Interviewer: What is the target, and where is the site?

Designer: It is Fe-S-cluster-containing hydrogenase component 2, from Bacillota. A nanobody is modelled against a patch of helices and loops that offers small nonpolar side chains, exposed backbone and two aspartates. All structures and binding verdicts here come from computation, not experiment.

Interviewer: The target sequence is: MATKMVGIKEKCVGCRICELACSINLEGVFNPKLSKIQIERGKGALDLPHVCYQCEKAACSQVCPVDAIEMEEDTGIWRLDKEACIGCGTCIDACPYGAIFMEPNNRYAIKCEICEDLHCKESCPNGALELQK

The starting nanobody is: QVKLQQSGGGLVQPGGSLRLSCAASESTSGILHMGWYRQAPGNQRELVATIKHKGRIYYADSVKGRFTISRDNAKNTVYLQMNNLEPGDTAVYYCNLYLRDYEGNYLKYWGQGTQVTVSS

The predicted pose of the binder on its target:
Amino acid sequence: MATKMVGIKEKCVGCRICELACSINLEGVFNPKLSKIQIERGKGALDLPHVCYQCEKAACSQVCPVDAIEMEEDTGIWRLDKEACIGCGTCIDACPYGAIFMEPNNRYAIKCEICEDLHCKESCPNGALELQK
Amino acid sequence: QVKLQQSGGGLVQPGGSLRLSCAASESTSGILHMGWYRQAPGNQRELVATIKHKGRIYYADSVKGRFTISRDNAKNTVYLQMNNLEPGDTAVYYCNLYLRDYEGNYLKYWGQGTQVTVSS
């Protein structure tokens, strides 16, 4: 069973620190649009963390016209090959969790692939991100 | 330049069926996939179904088992057979086509849209 990052909307306070932690540590810049987790501003007091669920059915892989999204055999993690990606956005449209994003220049899609240091989880002040098996 | 011409929409009662067509105007070599999206008033456009060049098919959960996508390569046409229609299926339906041309450029084309209305 693949490891996954799970967002707990009841605990999310919308601070977006996870977006900054993800982008600076994985992309080298403080840019929420390059973060592989993104917070949707909810109505009222609830904000919704969007992070890849690592689902078994992988609609994103099924719809990719160039097969840029494949399961890494040794980890069970669905990886997006940004060099193969053509920026079509179909995987974004197919994801039932809204957890795939387009980088700002529309060159390729991005999603969480469970980084080694769990920057988003470790930075969250309210425990809204948990690693599950 | 490819143009996508849609047909087949209309008004239908709940439980009814419609078949949408989307025909490409010219050569379609290099097709990567074709698909159908829909957009109801006040909602974001949503993906309904795709069919890849080699035939792999995807359906959104909301239409699985009721809708069938198919393709006629000789006519450069994609179809959406919609059975057991519900009022929630009311939307403008758009076909799209994604291809790679002989120079390696990736091109996306959209049809003009066709209205499907399921009476409540």
């Amino acid at each position: 069973m693949a490891t996954k990052m799970v967002g707990i909307k009841e605990k999310c306070v919308g601070c977006r620190i996870c977006e900054l932690a993800c982008s600076i540590n994985l992309e080298g810049v403080f840019n929420p649009k390059l973060s592989k987790i993104q917070i949707e501003r909810g109505k009222g007091a609830l904000d919704l963390p969007h992070v890849c669920y690592q689902c078994e059915k992988a609609a994103c892989s099924q719809v990719c016209p160039v097969d840029a999204i494949e399961m890494e055999e040794d980890t069970g993690i669905w990886r997006l090959d940004k060099e193969a990606c053509i920026g079509c956005g179909t995987c974004i449209d197919a994801c039932p969790y809204g957890a795939i994003f387009m980088e700002p220049n529309n060159r390729y899609a991005i999603k969480c692939e469970i980084c080694e240091d769990l920057h988003c989880k470790e930075s969250c002040p309210n425990g809204a991100l948990e690693l599950q098996k | 330049q490819v143009k996508l011409q849609q047909s087949g929409g209309g008004l239908v009662q709940p439980g009814g069926s419609l078949r949408l067509s989307c025909a490409a105007s010219e050569s379609t070599s290099g097709i990567l996939h074709m698909g159908w999206y829909r957009q109801a008033p006040g909602n974001q456009r949503e993906l309904v179904a795709t069919i890849k060049h080699k035939g792999r098919i995807y359906y959104a959960d909301s239409v699985k088992g009721r809708f069938t996508i198919s393709r006629d390569n000789a006519k450069n046409t994609v179809y959406l057979q919609m059975n057991n229609l519900e009022p929630g299926d009311t939307a403008v339906y758009y076909c799209n086509l994604y291809l790679r041309d002989y120079e390696g450029n990736y091109l996306k084309y959209w049809g003009q849209g066709t209205q499907v209305t399921v009476s409540s």

How do they meet?

Designer: Numbering is sequential along each chain, and residues are the binder's unless assigned to the target. In CDR2, K52 forms a salt bridge with target D67 and hydrogen bonds to the target backbone at Q62 and C64, while Y58 covers target A59, Q62, V63 and A94. H33 in CDR1 rests on target P65. In CDR3, Y98 and Y106 meet target I86, and K108 hydrogen-bonds to the backbone of target C88. Framework Y37 and L47 lie against target D93.

Interviewer: What happens with K52I and Y58W?

Designer: A large predicted loss, with no reliable pose. Isoleucine cannot make lysine's salt bridge or hydrogen bonds, a plausible cause, though this variant does not separate the replacements.

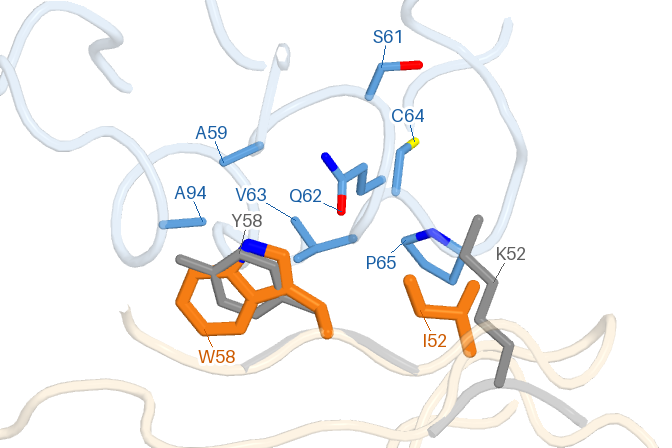
K52I and Y58W laid onto the earlier pose near target Q62, V63 and C64, with old side chains gray, new ones orange and target residues blue. Throughout, dashed lines are the polar contacts of just the one model drawn; a bond that most other predictions lack is treated as absent in the text.

Interviewer: And L32A with Y58N?

Designer: It scores far below the start and cannot be placed confidently. L32 only grazes the target, so losing the broad ring at 58 seems the likelier cause.

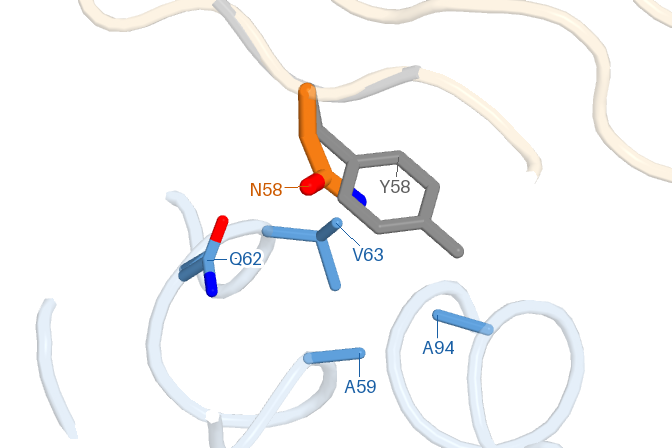
Y58N laid onto the earlier pose, near target A59, Q62, V63 and A94.

Interviewer: What about N105R and Y106P?

Designer: The variant underperforms the start in silico, and its pose is uncertain. N105 has no lasting contact, whereas proline removes the ring lying on target I86 and may distort CDR3.

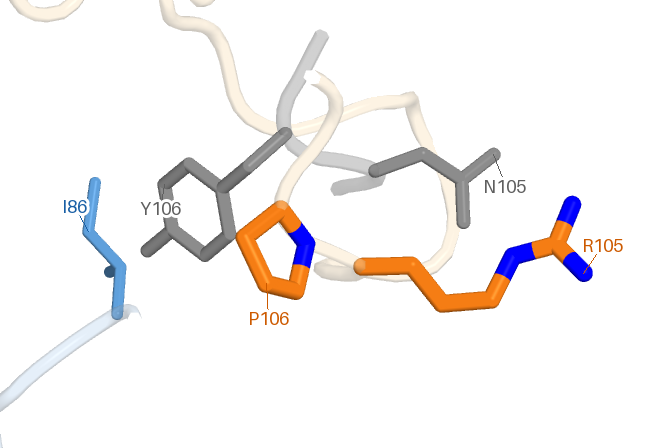
N105R and Y106P beside target I86.

Interviewer: H33Q together with Y98V?

Designer: This is predicted to bind more tightly and becomes the best design so far. Glutamine stays on target P65 and adds a hydrogen bond to the backbone of target V63. Valine gives up tyrosine's packing against target I86 and C88. Either replacement could be responsible.

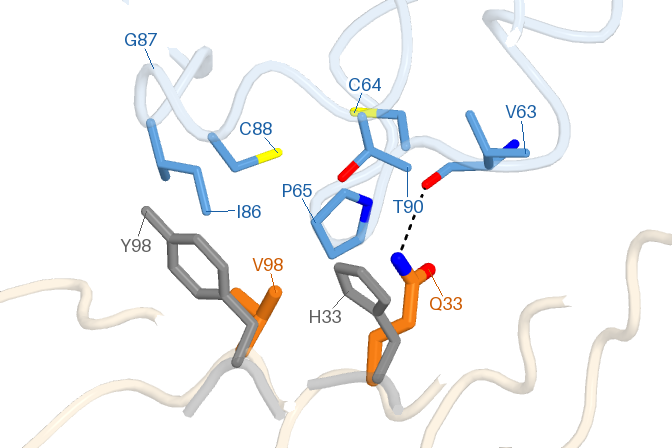
H33Q and Y98V among target V63, P65, I86 and C88.

Interviewer: From there, Q33L?

Designer: A predicted gain, so L33 is carried forward with V98. Leucine trades the hydrogen bond for packing against target T90, and K52 settles against target C64 and P65. A nonpolar fit of this shape appears worth more than that bond.

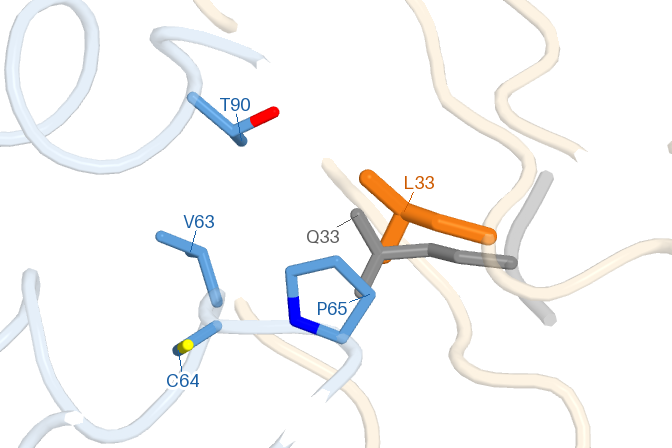
Q33L near target V63, P65 and T90.

Interviewer: How do L32W, L33W and Y106S fare?

Designer: They score far below the best design so far. W32 finds no steady partner, though W33 and S106 hydrogen-bond to the target backbone. K52 loses its bond to target Q62 and its packing on target V63 and C64, so added bulk may be dislodging it.

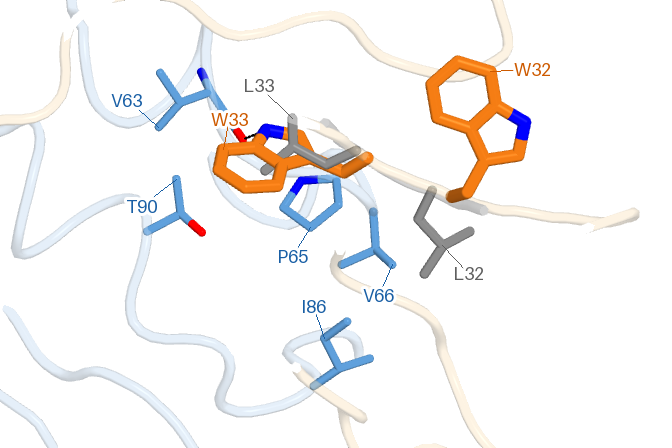
L32W and L33W near target V63, P65, I86 and T90.

Interviewer: L33I with Y58N?

Designer: It is predicted to bind much more weakly. Isoleucine still reaches target T90, but asparagine keeps only target Q62 among tyrosine's partners, and Y37 loses its hydrogen bond to target D93. The smaller footprint at 58 probably contributes.

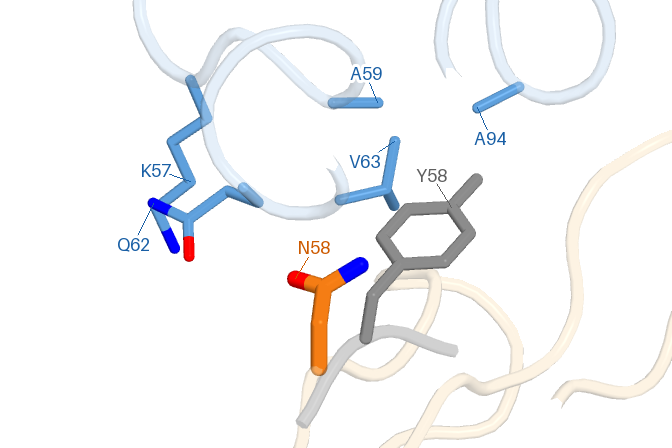
Y58N near target A59, Q62 and V63.

Interviewer: And L33P alone?

Designer: A large predicted loss, without a dependable pose. Proline removes the leucine resting on target T90 and restricts the backbone, perhaps reshaping CDR1.

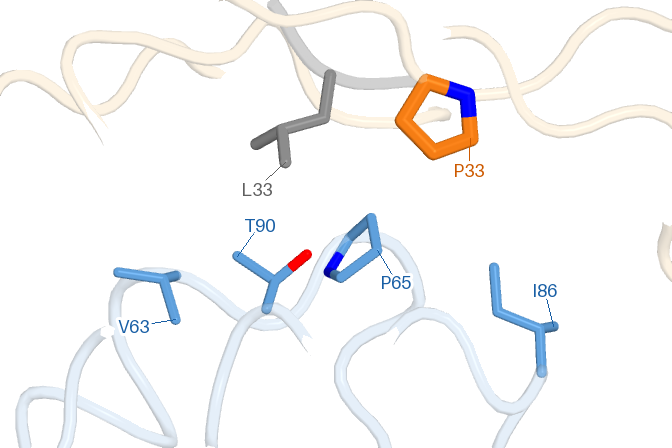
L33P near target V63, P65 and T90.

Interviewer: What of T50I, Y58R and V98K?

Designer: They are expected to reduce affinity sharply, and no clear pose emerges. Charges replace side chains lying on target A59, V63 and C88, largely nonpolar surfaces that may not repay the cost of shedding water.

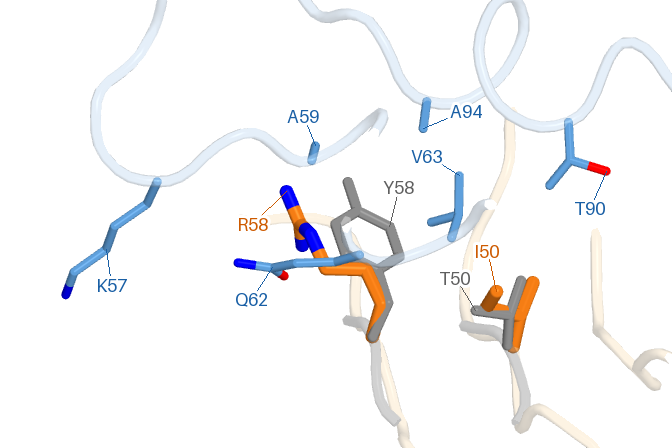
T50I and Y58R near target A59, V63 and T90.

Interviewer: Y58R paired with Y106D?

Designer: The pair underperforms badly in silico, with its placement unresolved. Both rings give way to charged groups, and aspartate seems a poor partner for target I86.

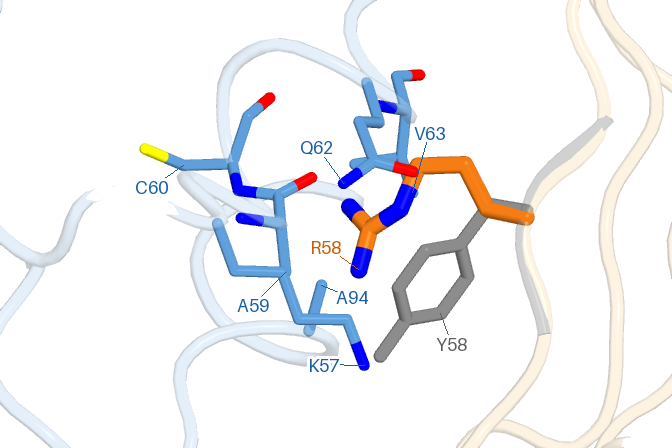
Y58R laid onto the earlier pose, near target A59, Q62 and V63.

Interviewer: What does L33H do?

Designer: It scores below the leucine design. Histidine touches target P65 and T90 and even hydrogen-bonds to the latter, but K52 comes off target P65. An added polar bond apparently does not make up for leucine's fit.

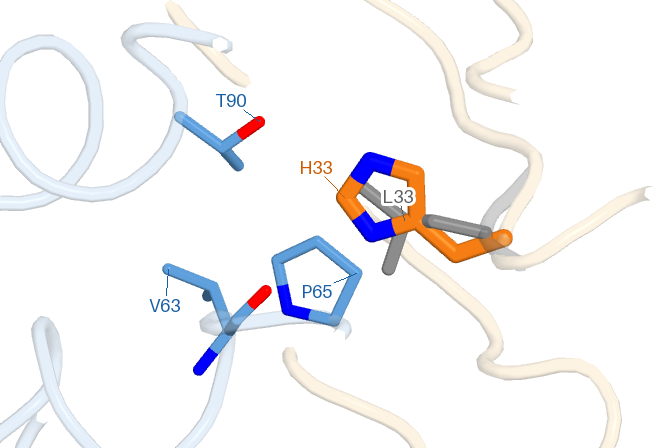
L33H beside target V63, P65 and T90.

Interviewer: And Y106N by itself?

Designer: It is predicted to bind far more weakly. Asparagine loses hold of target I86 and the binder shifts, suggesting that the ring helps anchor the pose.

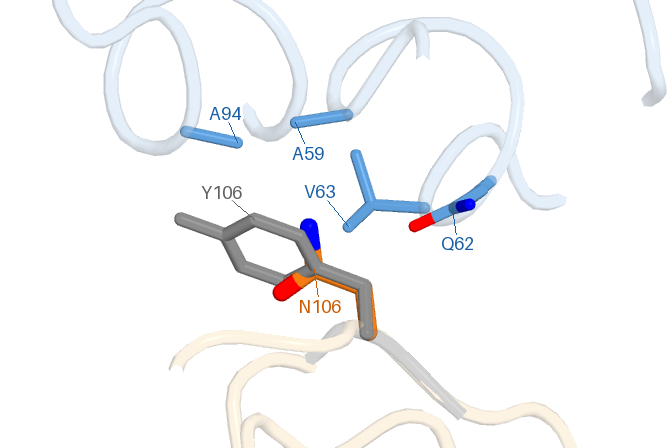
Y106N, with the old binder laid onto the new pose and target A59, Q62, V63 and A94 drawn.

Interviewer: Suppose Y106N comes with L32Y?

Designer: A predicted loss, though milder than with Y106N alone. Y32 lies against target P65, V66 and I86, which leucine only brushes, and N106 now reaches target I86. The new ring may partly substitute for the missing one.

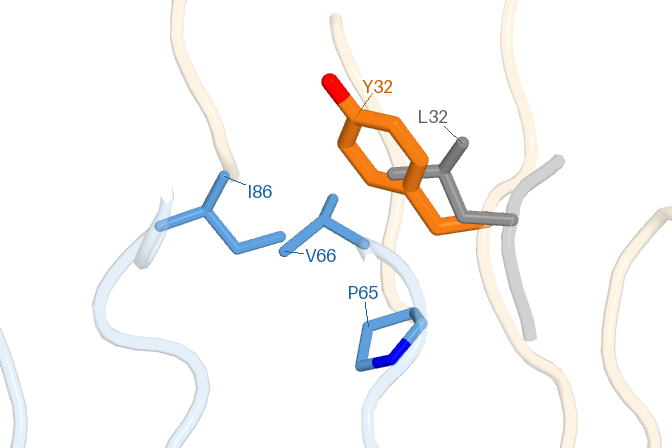
L32Y beside target P65, V66 and I86.

Interviewer: I57H and Y106R?

Designer: The variant scores far below the best design so far and has no trustworthy pose. I57 hardly meets the target, so I suspect the exchange of a ring for a charge beside target I86.

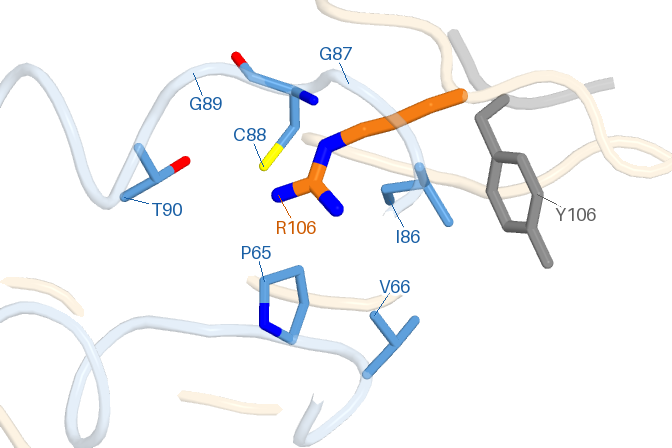
Y106R laid onto the earlier pose, near target P65, I86 and C88.

Interviewer: How about L33Q, K52R and Y59I?

Designer: Predicted binding is about unchanged. Arginine preserves the salt bridge to target D67, Q33 bonds to the backbone of target V63, and I59 makes no steady contact. R56 also engages target S61 and D67, possibly offsetting the loss of leucine. None is kept.

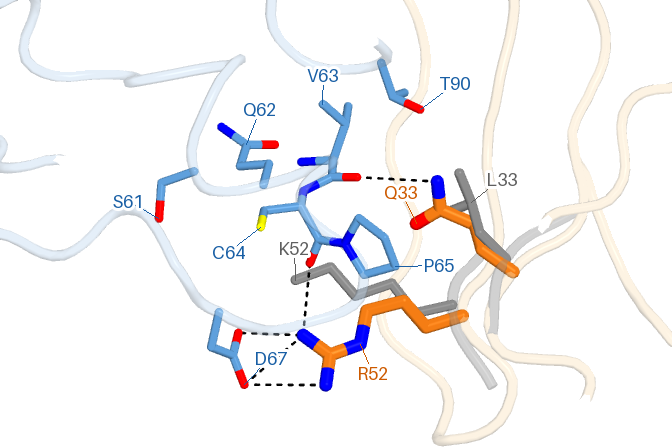
K52R and L33Q near target V63, C64, P65 and D67.

Interviewer: L33H, H53N and V98Y?

Designer: A large predicted loss. H33 sits on target P65 instead of T90, K52 leaves that proline, and position 53 stays out of contact. Y98 adds packing on target I86, so the contacts do not readily explain the size of the drop.

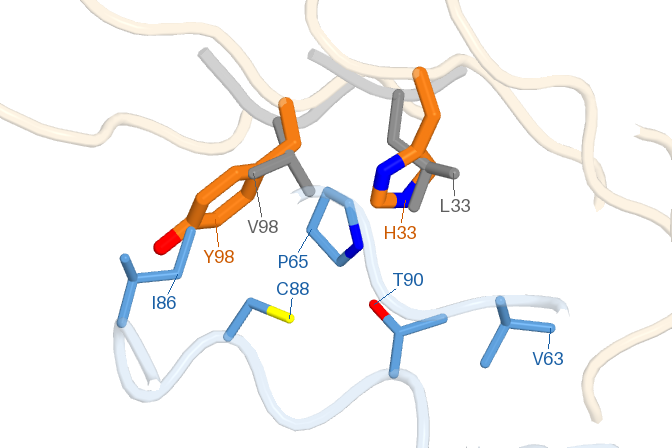
L33H and V98Y near target P65, I86 and C88.

Interviewer: T50I, I57V and Y59F?

Designer: They score about level with the best design so far, which stays. I50 takes over target T90 as L33 moves to target P65, while K52 loses some packing. V57 and F59 have no stable contacts, and the rest may simply cancel out.

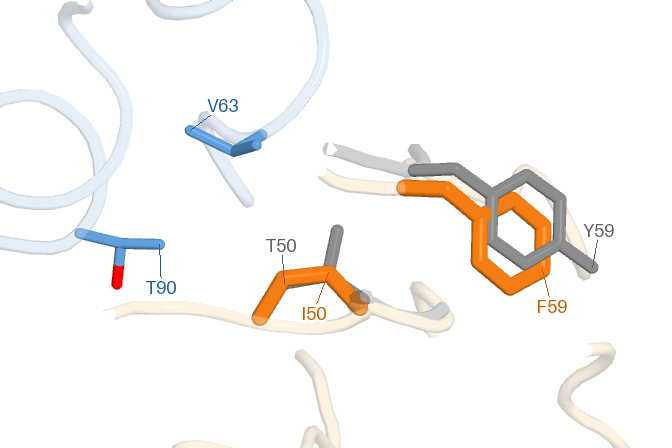
T50I and Y59F, with target V63 and T90.

Interviewer: And R56Q, Y58W and V98I?

Designer: They are expected to enhance affinity, and all are kept. Tryptophan retains tyrosine's partners and reaches target A94, while isoleucine spans target C88 and now P65. Q56, like arginine, only skims target Q62, and K52 gains a bond to the backbone of target S61. Fuller nonpolar coverage may explain it, but no replacement is isolated.

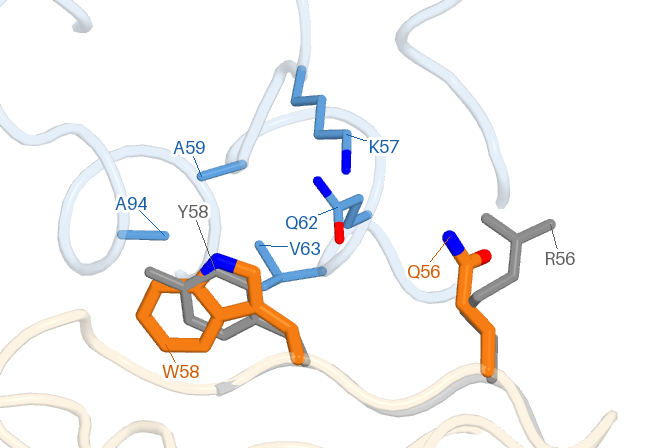
Y58W and R56Q near target A59, Q62, V63 and A94.

Interviewer: Which design is best overall?

Designer: That one, which scores far above the start and has a confidently predicted interface. It carries H33L, R56Q, Y58W and Y98I: QVKLQQSGGGLVQPGGSLRLSCAASESTSGILLMGWYRQAPGNQRELVATIKHKGQIWYADSVKGRFTISRDNAKNTVYLQMNNLEPGDTAVYYCNLILRDYEGNYLKYWGQGTQVTVSS

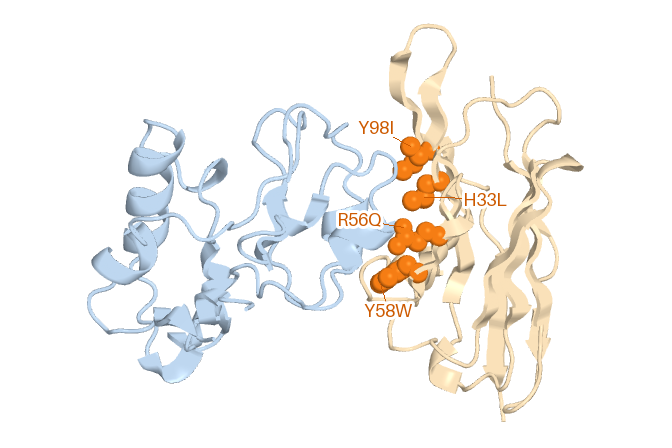
The final complex, with the target pale blue, the binder pale orange and side chains that differ from the start as orange spheres.

Interviewer: So what does this target want from a binder?

Designer: The predictions favor aromatic rings at 58, over target A59, V63 and A94, and at 106, against target I86. They favor leucine at 33 near target P65 and T90 and, less certainly, a branched nonpolar residue at 98 beside target C88. Position 52 appears to need a positive hydrogen-bond donor for target D67 and the nearby backbone. Y37 and L47 on target D93, and K108 on target C88, complete the modelled interface but are never varied. The predictions argue against proline at 33 and, mostly from combined replacements, against tryptophan there, charges at 58, 98 or 106, and small polar residues in place of either ring.